The starting design is a 75-residue helical minibinder set against HsaB, the reductase subunit of a flavin-dependent monooxygenase from Pseudomonadota.

Target sequence: MHHDFDRQALKKAFGGFPSGVTVVTTCRGETPVGFTVSSFTSVSLTPPLLLFCIDKGSDNIDTYRDADHFAVNVLAHDHANLSNRFATDMENRFDGVDWEMSALGNPLISGAVSQFDCTTHDIVDAGDHLIIIGLVVALDSNDTTSLGYYRGRYLELNA

Starting binder: GDAAVDEVLKGVDERKARLIKRIVRFLRRKGAIEGQDAERARKLAALSEDEVADIMVQIQLEPYFYEEILDEYLG

Folding the sequences together gives this model.
């Protein structure tokens, strides 16, 4: 190990970067599934790629490792309840949620700031996480402000 | 094991018990609680359901910080 910082210094430095909040959705067979993820980023325009990261300790790890397609739903400023729901609830998490199935078979959450319908492009083993790269095949977006997250707190991002 | 955790969680509300099991499974996959599953479940069961849910939300959004998150709630 050839660095002069410890684990706590690294975590503190990581925590300086605020994030948005997404729900990444797919289906297991015919069953819709979705999970809250903050590690979204854009990757490329040509081809149109995005990524998210998933901790190998996540109980969602096998679902996303095995998925051939998924959607990324960027949450709006008033979606903290959806973020909590998809982070905690395991039963009937789509009940009362306004969503539609995409052409690829991914749930699209209505009112999300952006919806990206993706095929899985690549998966990279990256230490204690997987990087899951999606090829965007369809999208929708609106001008609603996004939900932010910073050091344990939801934030409304005002532009 | 799972049997020991289930024994500790007898009488705990169903939603709270499910959340605790998810947190314990996360810690097990990280290698963070070898042989301590029941002890950790017992400590989490002493928290309110809202506190356990807050831990799960924070782990989902900031998994790098799971140790600090747990320390804030459990000491």
């Amino acid at each position: 190990m050839h660095h002069d910082f410890d684990r706590q210094a690294l975590k503190k430095a990581f925590g300086g970067f605020p994030s948005g909040v997404t729900v990444v959705t797919t289906c297991r067979g015919e069953t819709p599934v979705g999970f809250t993820v903050s590690s979204f980023t854009s990757v490329s325009l040509t081809p149109p790629l995005l990524l998210f990261c998933i901790d190998k300790g996540s109980d969602n790890i096998d679902t996303y490792r095995d998925a051939d397609h998924f959607a990324v739903n960027v949450l709006a400023h008033d979606h903290a309840n959806l973020s909590n729901r998809f982070a905690t609830d395991m039963e009937n998490r789509f009940d009362g949620v306004d969503w539609e199935m995409s052409a690829l078979g991914n749930p699209l959450i209505s009112g999300a700031v952006s919806q990206f319908d993706c095929t899985t492009h690549d998966i990279v083993d990256a230490g204690d996480h997987l990087i899951i790269i999606g090829l965007v095949v369809a999208l929708d977006s609106n001008d609603t402000t996004s939900l932010g997250y910073y050091r344990g707190r939801y934030l409304e991002l005002n532009a | 094991g799972d049997a020991a955790v289930d024994e500790v969680l007898k009488g705990v509300d169903e939603r709270k018990a499910r959340l605790i099991k998810r947190i314990v499974r996360f810690l097990r996959r990280k290698g963070a609680i070898e042989g301590q599953d029941a002890e950790r479940a017992r400590k989490l069961a002493a928290l309110s359901e809202d506190e356990v849910a807050d831990i799960m939300v924070q782990i989902q959004l900031e998994p790098y910080f799971y140790e600090e998150i747990l320390d804030e709630y459990l000491g």

Binder helix 2 faces an acidic surface, pairing Arg15 with target Asp89, Arg22 and Arg25 with target Asp59, and Lys30 with target Asp55 and Asp128. From helix 4, Val57 rests on target Asn84 and Ala87, while Leu61 sits among target Thr36, Ser38, Tyr149 and Tyr154. A loop spanning binder positions 62 to 65 leads into helix 5, whose Glu67 and Glu68 meet target Arg7, Gln8 and Lys11.

Every structure, and every gain, loss or neutral effect, is computed rather than measured. All mutations are in the binder, and each round builds on the running best.

In round 1, the binder with p.Phe65Lys is predicted to roughly match the running best. The loop phenylalanine lies against target Lys11 and Gly15, whereas lysine only grazes Lys11. The ring seems dispensable, perhaps because binder Tyr64 now contacts that lysine. The starting design stays.

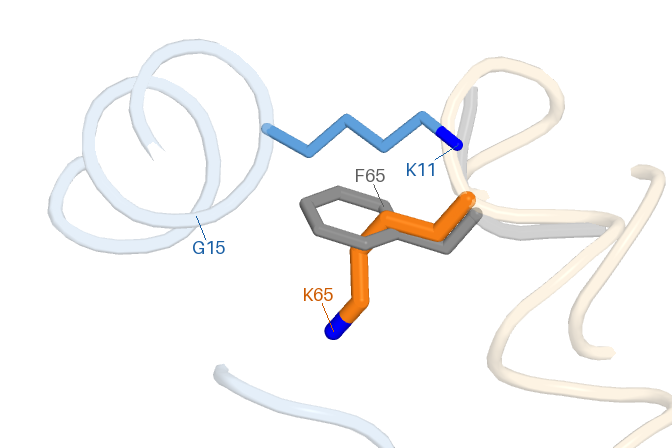
The p.Phe65Lys site, with the old side chain gray, the new one orange, and target Lys11 and Gly15 blue. Only one of the repeated predictions is pictured each time, with dashes for its possible hydrogen bonds; the text follows the consensus of the predictions, so the two can differ.

In round 2, as long as p.Leu61Arg/p.Glu62Met is included, the binder is expected to fall far short of the running best. No reliable pose emerges, so the new contacts are unknown. Placing a charge where leucine meets the target's tyrosines could be costly, but loop Glu62, which hydrogen-bonds to target Tyr149 and Gly152, changes too.

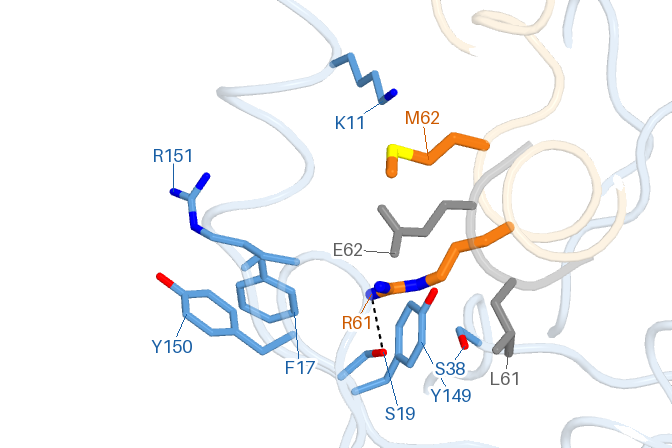
The p.Leu61Arg/p.Glu62Met sites, with target residues including Ser38, Tyr149 and Arg151.

With p.Arg29Lys/p.Glu62Met introduced in round 3, predicted affinity holds about steady, and the pair is not kept. On helix 2, lysine touches target Gly57 just as arginine does. Binder Met62 trades hydrogen bonds for packing against target Tyr149, Arg151 and Gly152. Its tolerance here suggests that binder Arg61 is the main problem in round 2.

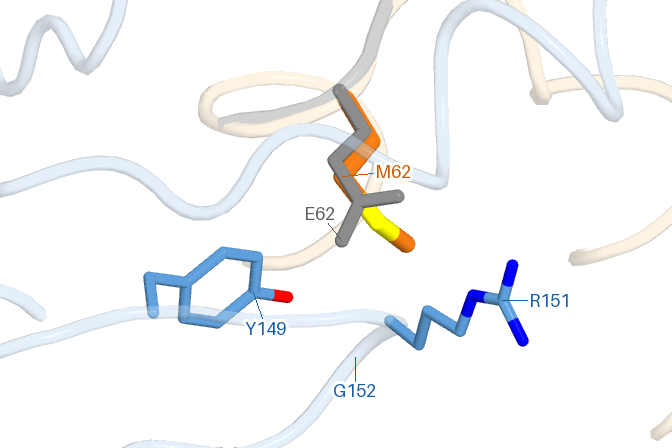
A close-up of p.Glu62Met with target Tyr149, Arg151 and Gly152.

Binding under p.Arg18His/p.Pro63Val, in round 4, is predicted to be impaired. On helix 2, His18 gains contact with target Met90 while binder Arg22 loses it. In the loop, valine keeps proline's contact with target Asp55 and adds His129. Losing proline's backbone restraint may outweigh that addition, though the mutations cannot be separated.

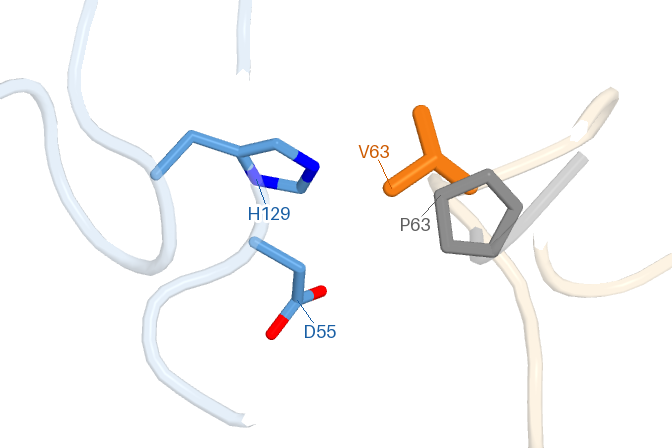
The p.Pro63Val site beside target Asp55 and His129.

In round 5, the binder with p.Lys30Asn/p.Tyr64Gly is predicted to underperform the running best. Short, neutral asparagine gives up the salt bridges to target Asp55 and Asp128, and glycine leaves no side chain to cover target Phe14 and His129. Binder Glu67 also loses its salt bridges, so the disturbance extends beyond the mutated sites.

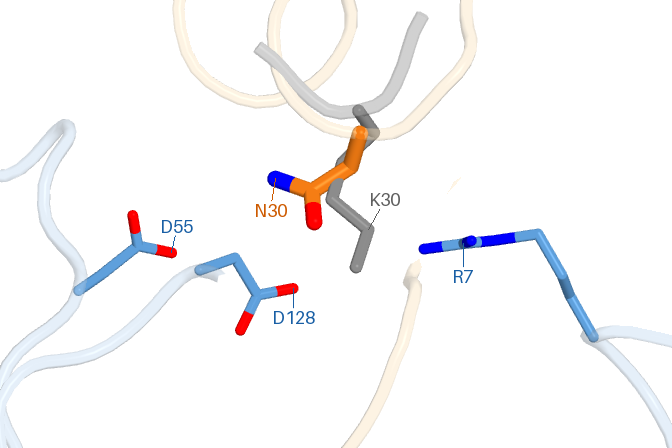
The p.Lys30Asn site with target Arg7, Asp55 and Asp128, the old binder overlaid on the new pose.

In round 6, as long as it carries p.Leu19Gln/p.Glu67Tyr, the binder is expected to trail the running best by a wide margin. The complex cannot be modelled with confidence. Glutamine puts a polar group where helix 2 leans on target Thr88, and tyrosine removes the charge that pairs with target Arg7 and Lys11. Either could be responsible.

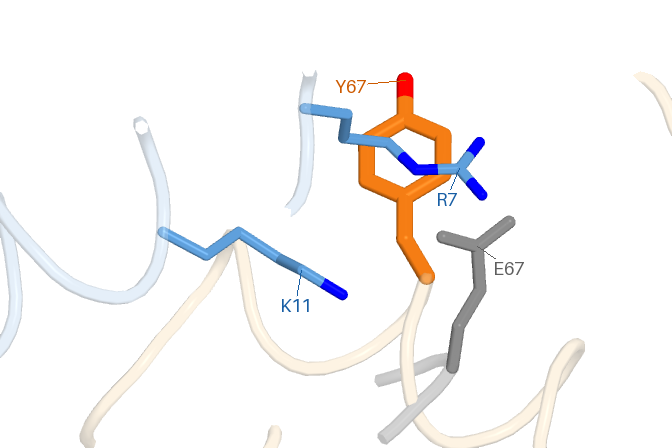
A view of p.Glu67Tyr with target Arg7 and Lys11.

With p.Arg40Glu/p.Val57Ile introduced in round 7, predicted affinity rises, and this design becomes the running best. Isoleucine keeps valine's contacts with target Asn84 and Ala87 and, being a carbon larger, also reaches Thr88. Binder position 40, on helix 3, has no lasting target contact before or after. Fuller packing is the likelier explanation, although the charge reversal could contribute indirectly.

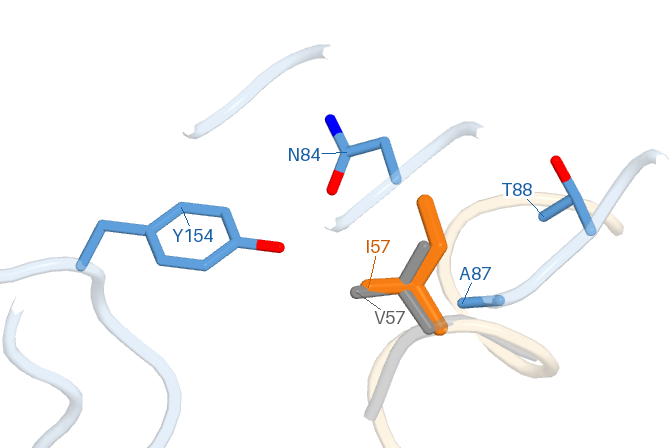
The p.Val57Ile site among target Asn84, Ala87, Thr88 and Tyr154.

Binding under p.Arg22Phe, in round 8, is computed to weaken. Arginine bridges to target Asp59, hydrogen-bonds to the backbone of Ala87 and Thr88, and lies against Met90. Phenylalanine merely rests on Asp59. This site appears to need a charge and hydrogen-bond donors, which the ring lacks.

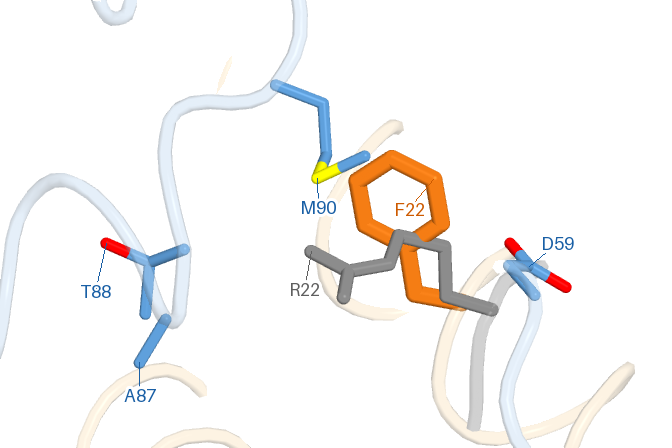
A close-up of p.Arg22Phe with target Asp59, Ala87, Thr88 and Met90.

In round 9, the binder with p.Ile57Met is predicted to bind less well than the running best. Methionine keeps target Ala87 and reaches Tyr154, but leaves Asn84 and Thr88. A compact, branched side chain seems to fit this patch better than a long, flexible one.

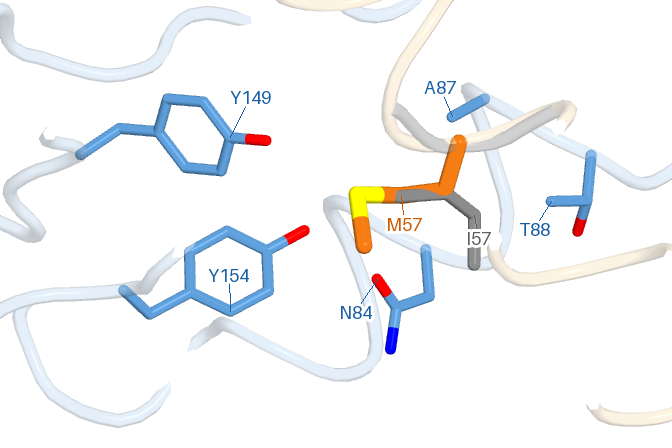
The p.Ile57Met site with target Asn84, Ala87, Thr88, Tyr149 and Tyr154.

In round 10, as long as p.Arg22Trp/p.Glu68Lys is present, the binder is expected to do far worse than the running best. Its placement is too uncertain to read contacts from. Tryptophan cannot replace arginine's salt bridge to target Asp59, and lysine puts a positive charge where glutamate pairs with target Lys11, so both plausibly hurt.

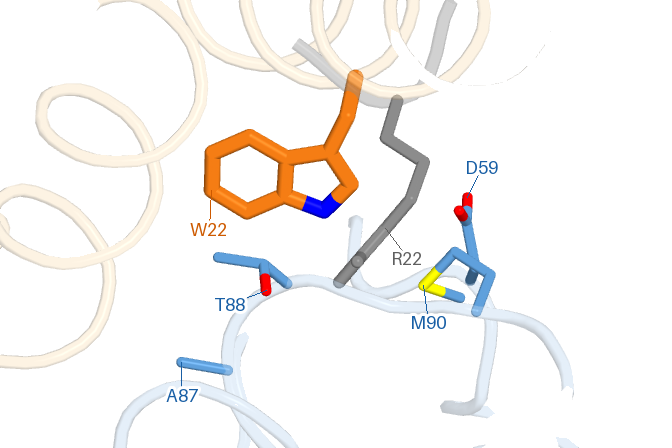
A view of p.Arg22Trp with target Asp59, Ala87, Thr88 and Met90.

With p.Tyr64Glu introduced in round 11, modelled affinity is essentially unchanged, and tyrosine stays. Glutamate abandons target Phe14 and His129 and only brushes Lys11, while binder Glu62 regains a hydrogen bond to target Tyr149. Either the ring contributes little or its loss is offset.

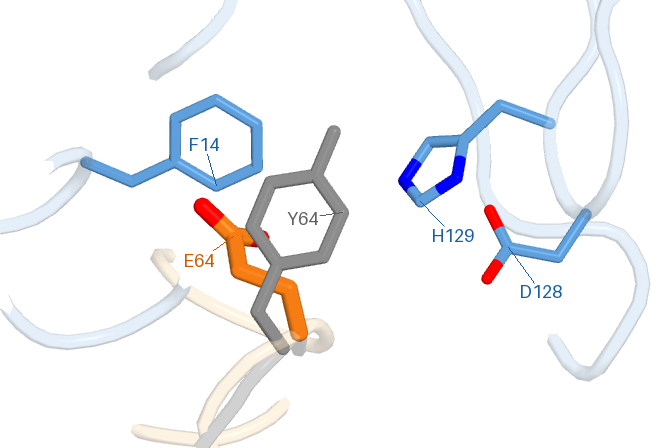
The p.Tyr64Glu site with target Phe14, Asp128 and His129.

Binding under p.Arg15Met/p.Glu67Gly, in round 12, is predicted to be severely impaired. Methionine loses arginine's hydrogen bond to target Thr88 and salt bridge to Asp89. Glycine loses the bridges to target Arg7 and Lys11 and may also loosen helix 5. Charge pairing disappears in separate regions at once, leaving each mutation's share unknown.

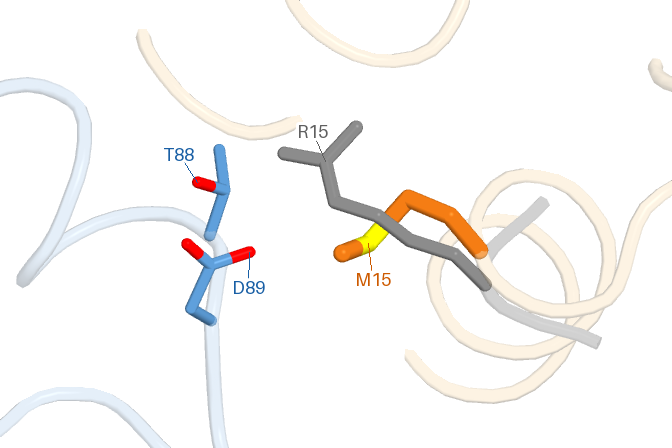
A close-up of p.Arg15Met with target Thr88 and Asp89.

In round 13, the binder with p.Pro63Gln/p.Tyr64Leu is predicted to lag far behind the running best. Glutamine scarcely reaches target Asp55, and leucine retains target Phe14 but not His129. Helix 5 also loses Glu67's bridge to target Lys11 and Glu68's hydrogen bond to target Gln8, suggesting that the altered loop shifts what follows it.

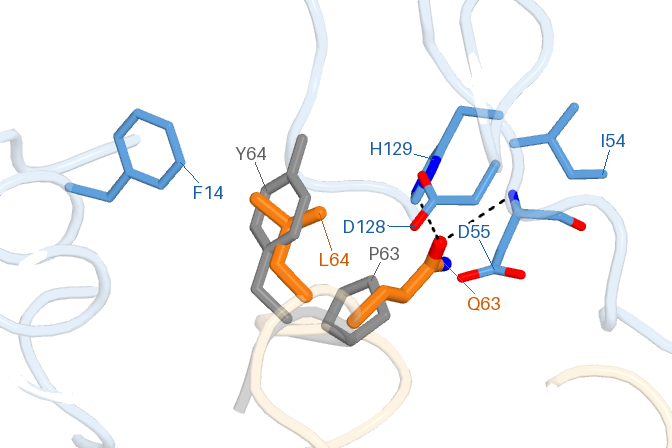
The p.Pro63Gln/p.Tyr64Leu sites, with target residues including Phe14, Asp55 and His129.

In round 14, as long as p.Phe26Gln/p.Pro63Tyr is included, much weaker binding is expected. Both original side chains lie against target Asp55, and both replacements leave it. On helix 2, glutamine lines target Gly57, Ser58 and Asp59, hydrogen-bonding to the last one's backbone. The new tyrosine takes over target Phe14 from binder Tyr64, and binder Glu67 again loses target Lys11. The new contacts apparently do not repay this rearrangement.

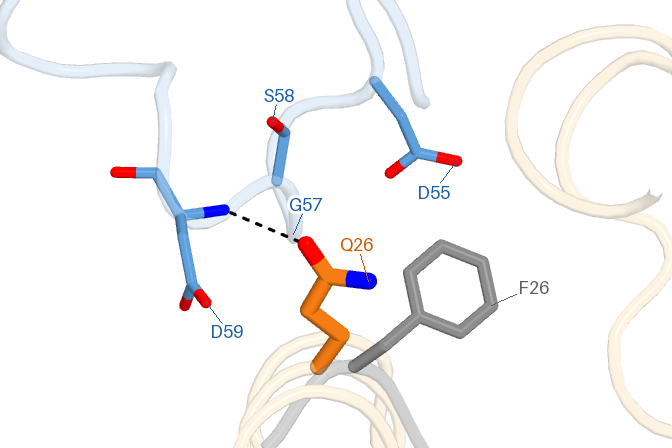
The p.Phe26Gln site with target Asp55, Gly57, Ser58 and Asp59.

With p.Phe65Gln/p.Glu68Asp introduced in round 15, predicted affinity rises, and both mutations are carried forward. Glutamine still lies along target Lys11 and adds a hydrogen bond to its backbone. Aspartate preserves the hydrogen bond to target Gln8 and bridge to Lys11 with a shorter, less flexible side chain. Either may help, even though binder Tyr64 slips off target His129.

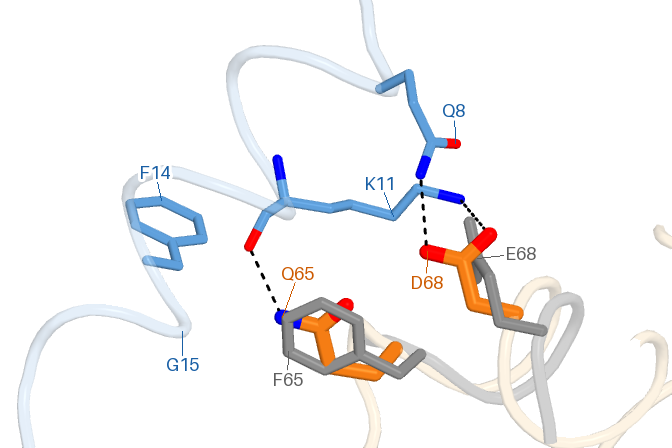
A view of p.Phe65Gln/p.Glu68Asp with target Gln8, Lys11, Phe14 and Gly15.

Binding under p.Pro63Arg, in round 16, is computed to drop sharply. Arginine might seem a natural partner for target Asp55, yet it leaves that residue for Cys53 and His129. Binder Arg29 loses its links to target Gly57 and Asp59, and binder Leu61 loses target Val21. This lone mutation supports the inference from the valine, glutamine and tyrosine variants that proline holds the loop in a shape the wider interface depends on.

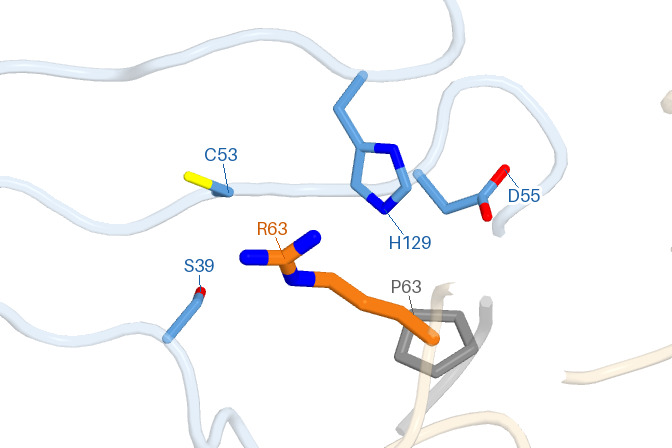
The p.Pro63Arg site with target Ser39, Cys53, Asp55 and His129.

In round 17, the binder with p.Tyr64Arg is predicted to outbind the running best, and replaces it. The long arginine keeps contact with target Phe14 and recovers His129, and its charged, flat tip may suit these rings. Since glutamate gives up the same contacts without evident cost in round 11, packing alone does not explain the gain.

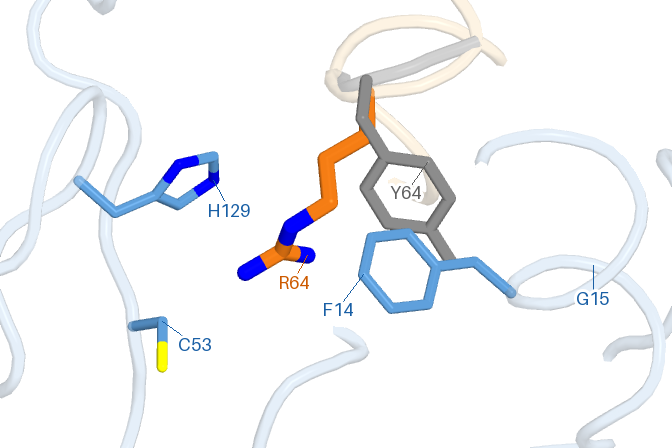
A close-up of p.Tyr64Arg with target Phe14, Gly15, Cys53 and His129.

The best design overall carries p.Arg40Glu/p.Val57Ile/p.Tyr64Arg/p.Phe65Gln/p.Glu68Asp. It is predicted to bind far better than the start, with a confidently modelled interface.

Final binder: GDAAVDEVLKGVDERKARLIKRIVRFLRRKGAIEGQDAEEARKLAALSEDEVADIMIQIQLEPRQYEDILDEYLG

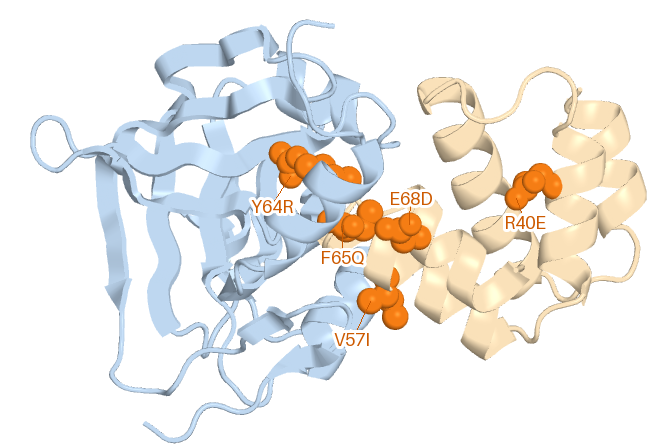
The whole final complex, with the target pale blue, the binder pale orange, and side chains that differ from the start as orange spheres.

For this target, the predictions favor complementary charges flanking a closely fitted center. On binder helix 2, they favor Arg22 against target Asp59 and the Ala87 and Thr88 backbone. Paired mutations also point to binder Arg15 and Lys30 facing target aspartates, and to acids at binder positions 67 and 68 facing target Arg7 and Lys11. Between these regions, the favored binder has branched Ile57, nonpolar Leu61 and rigid Pro63. Its loop positions 62, 64 and 65 are more permissive, with arginine preferred at 64 and glutamine at 65 doing well alongside Asp68. The predictions argue against aromatics at binder position 22, methionine at 57 and replacing Pro63, and, less directly, against arginine at 61 or stripping the acids from helix 5.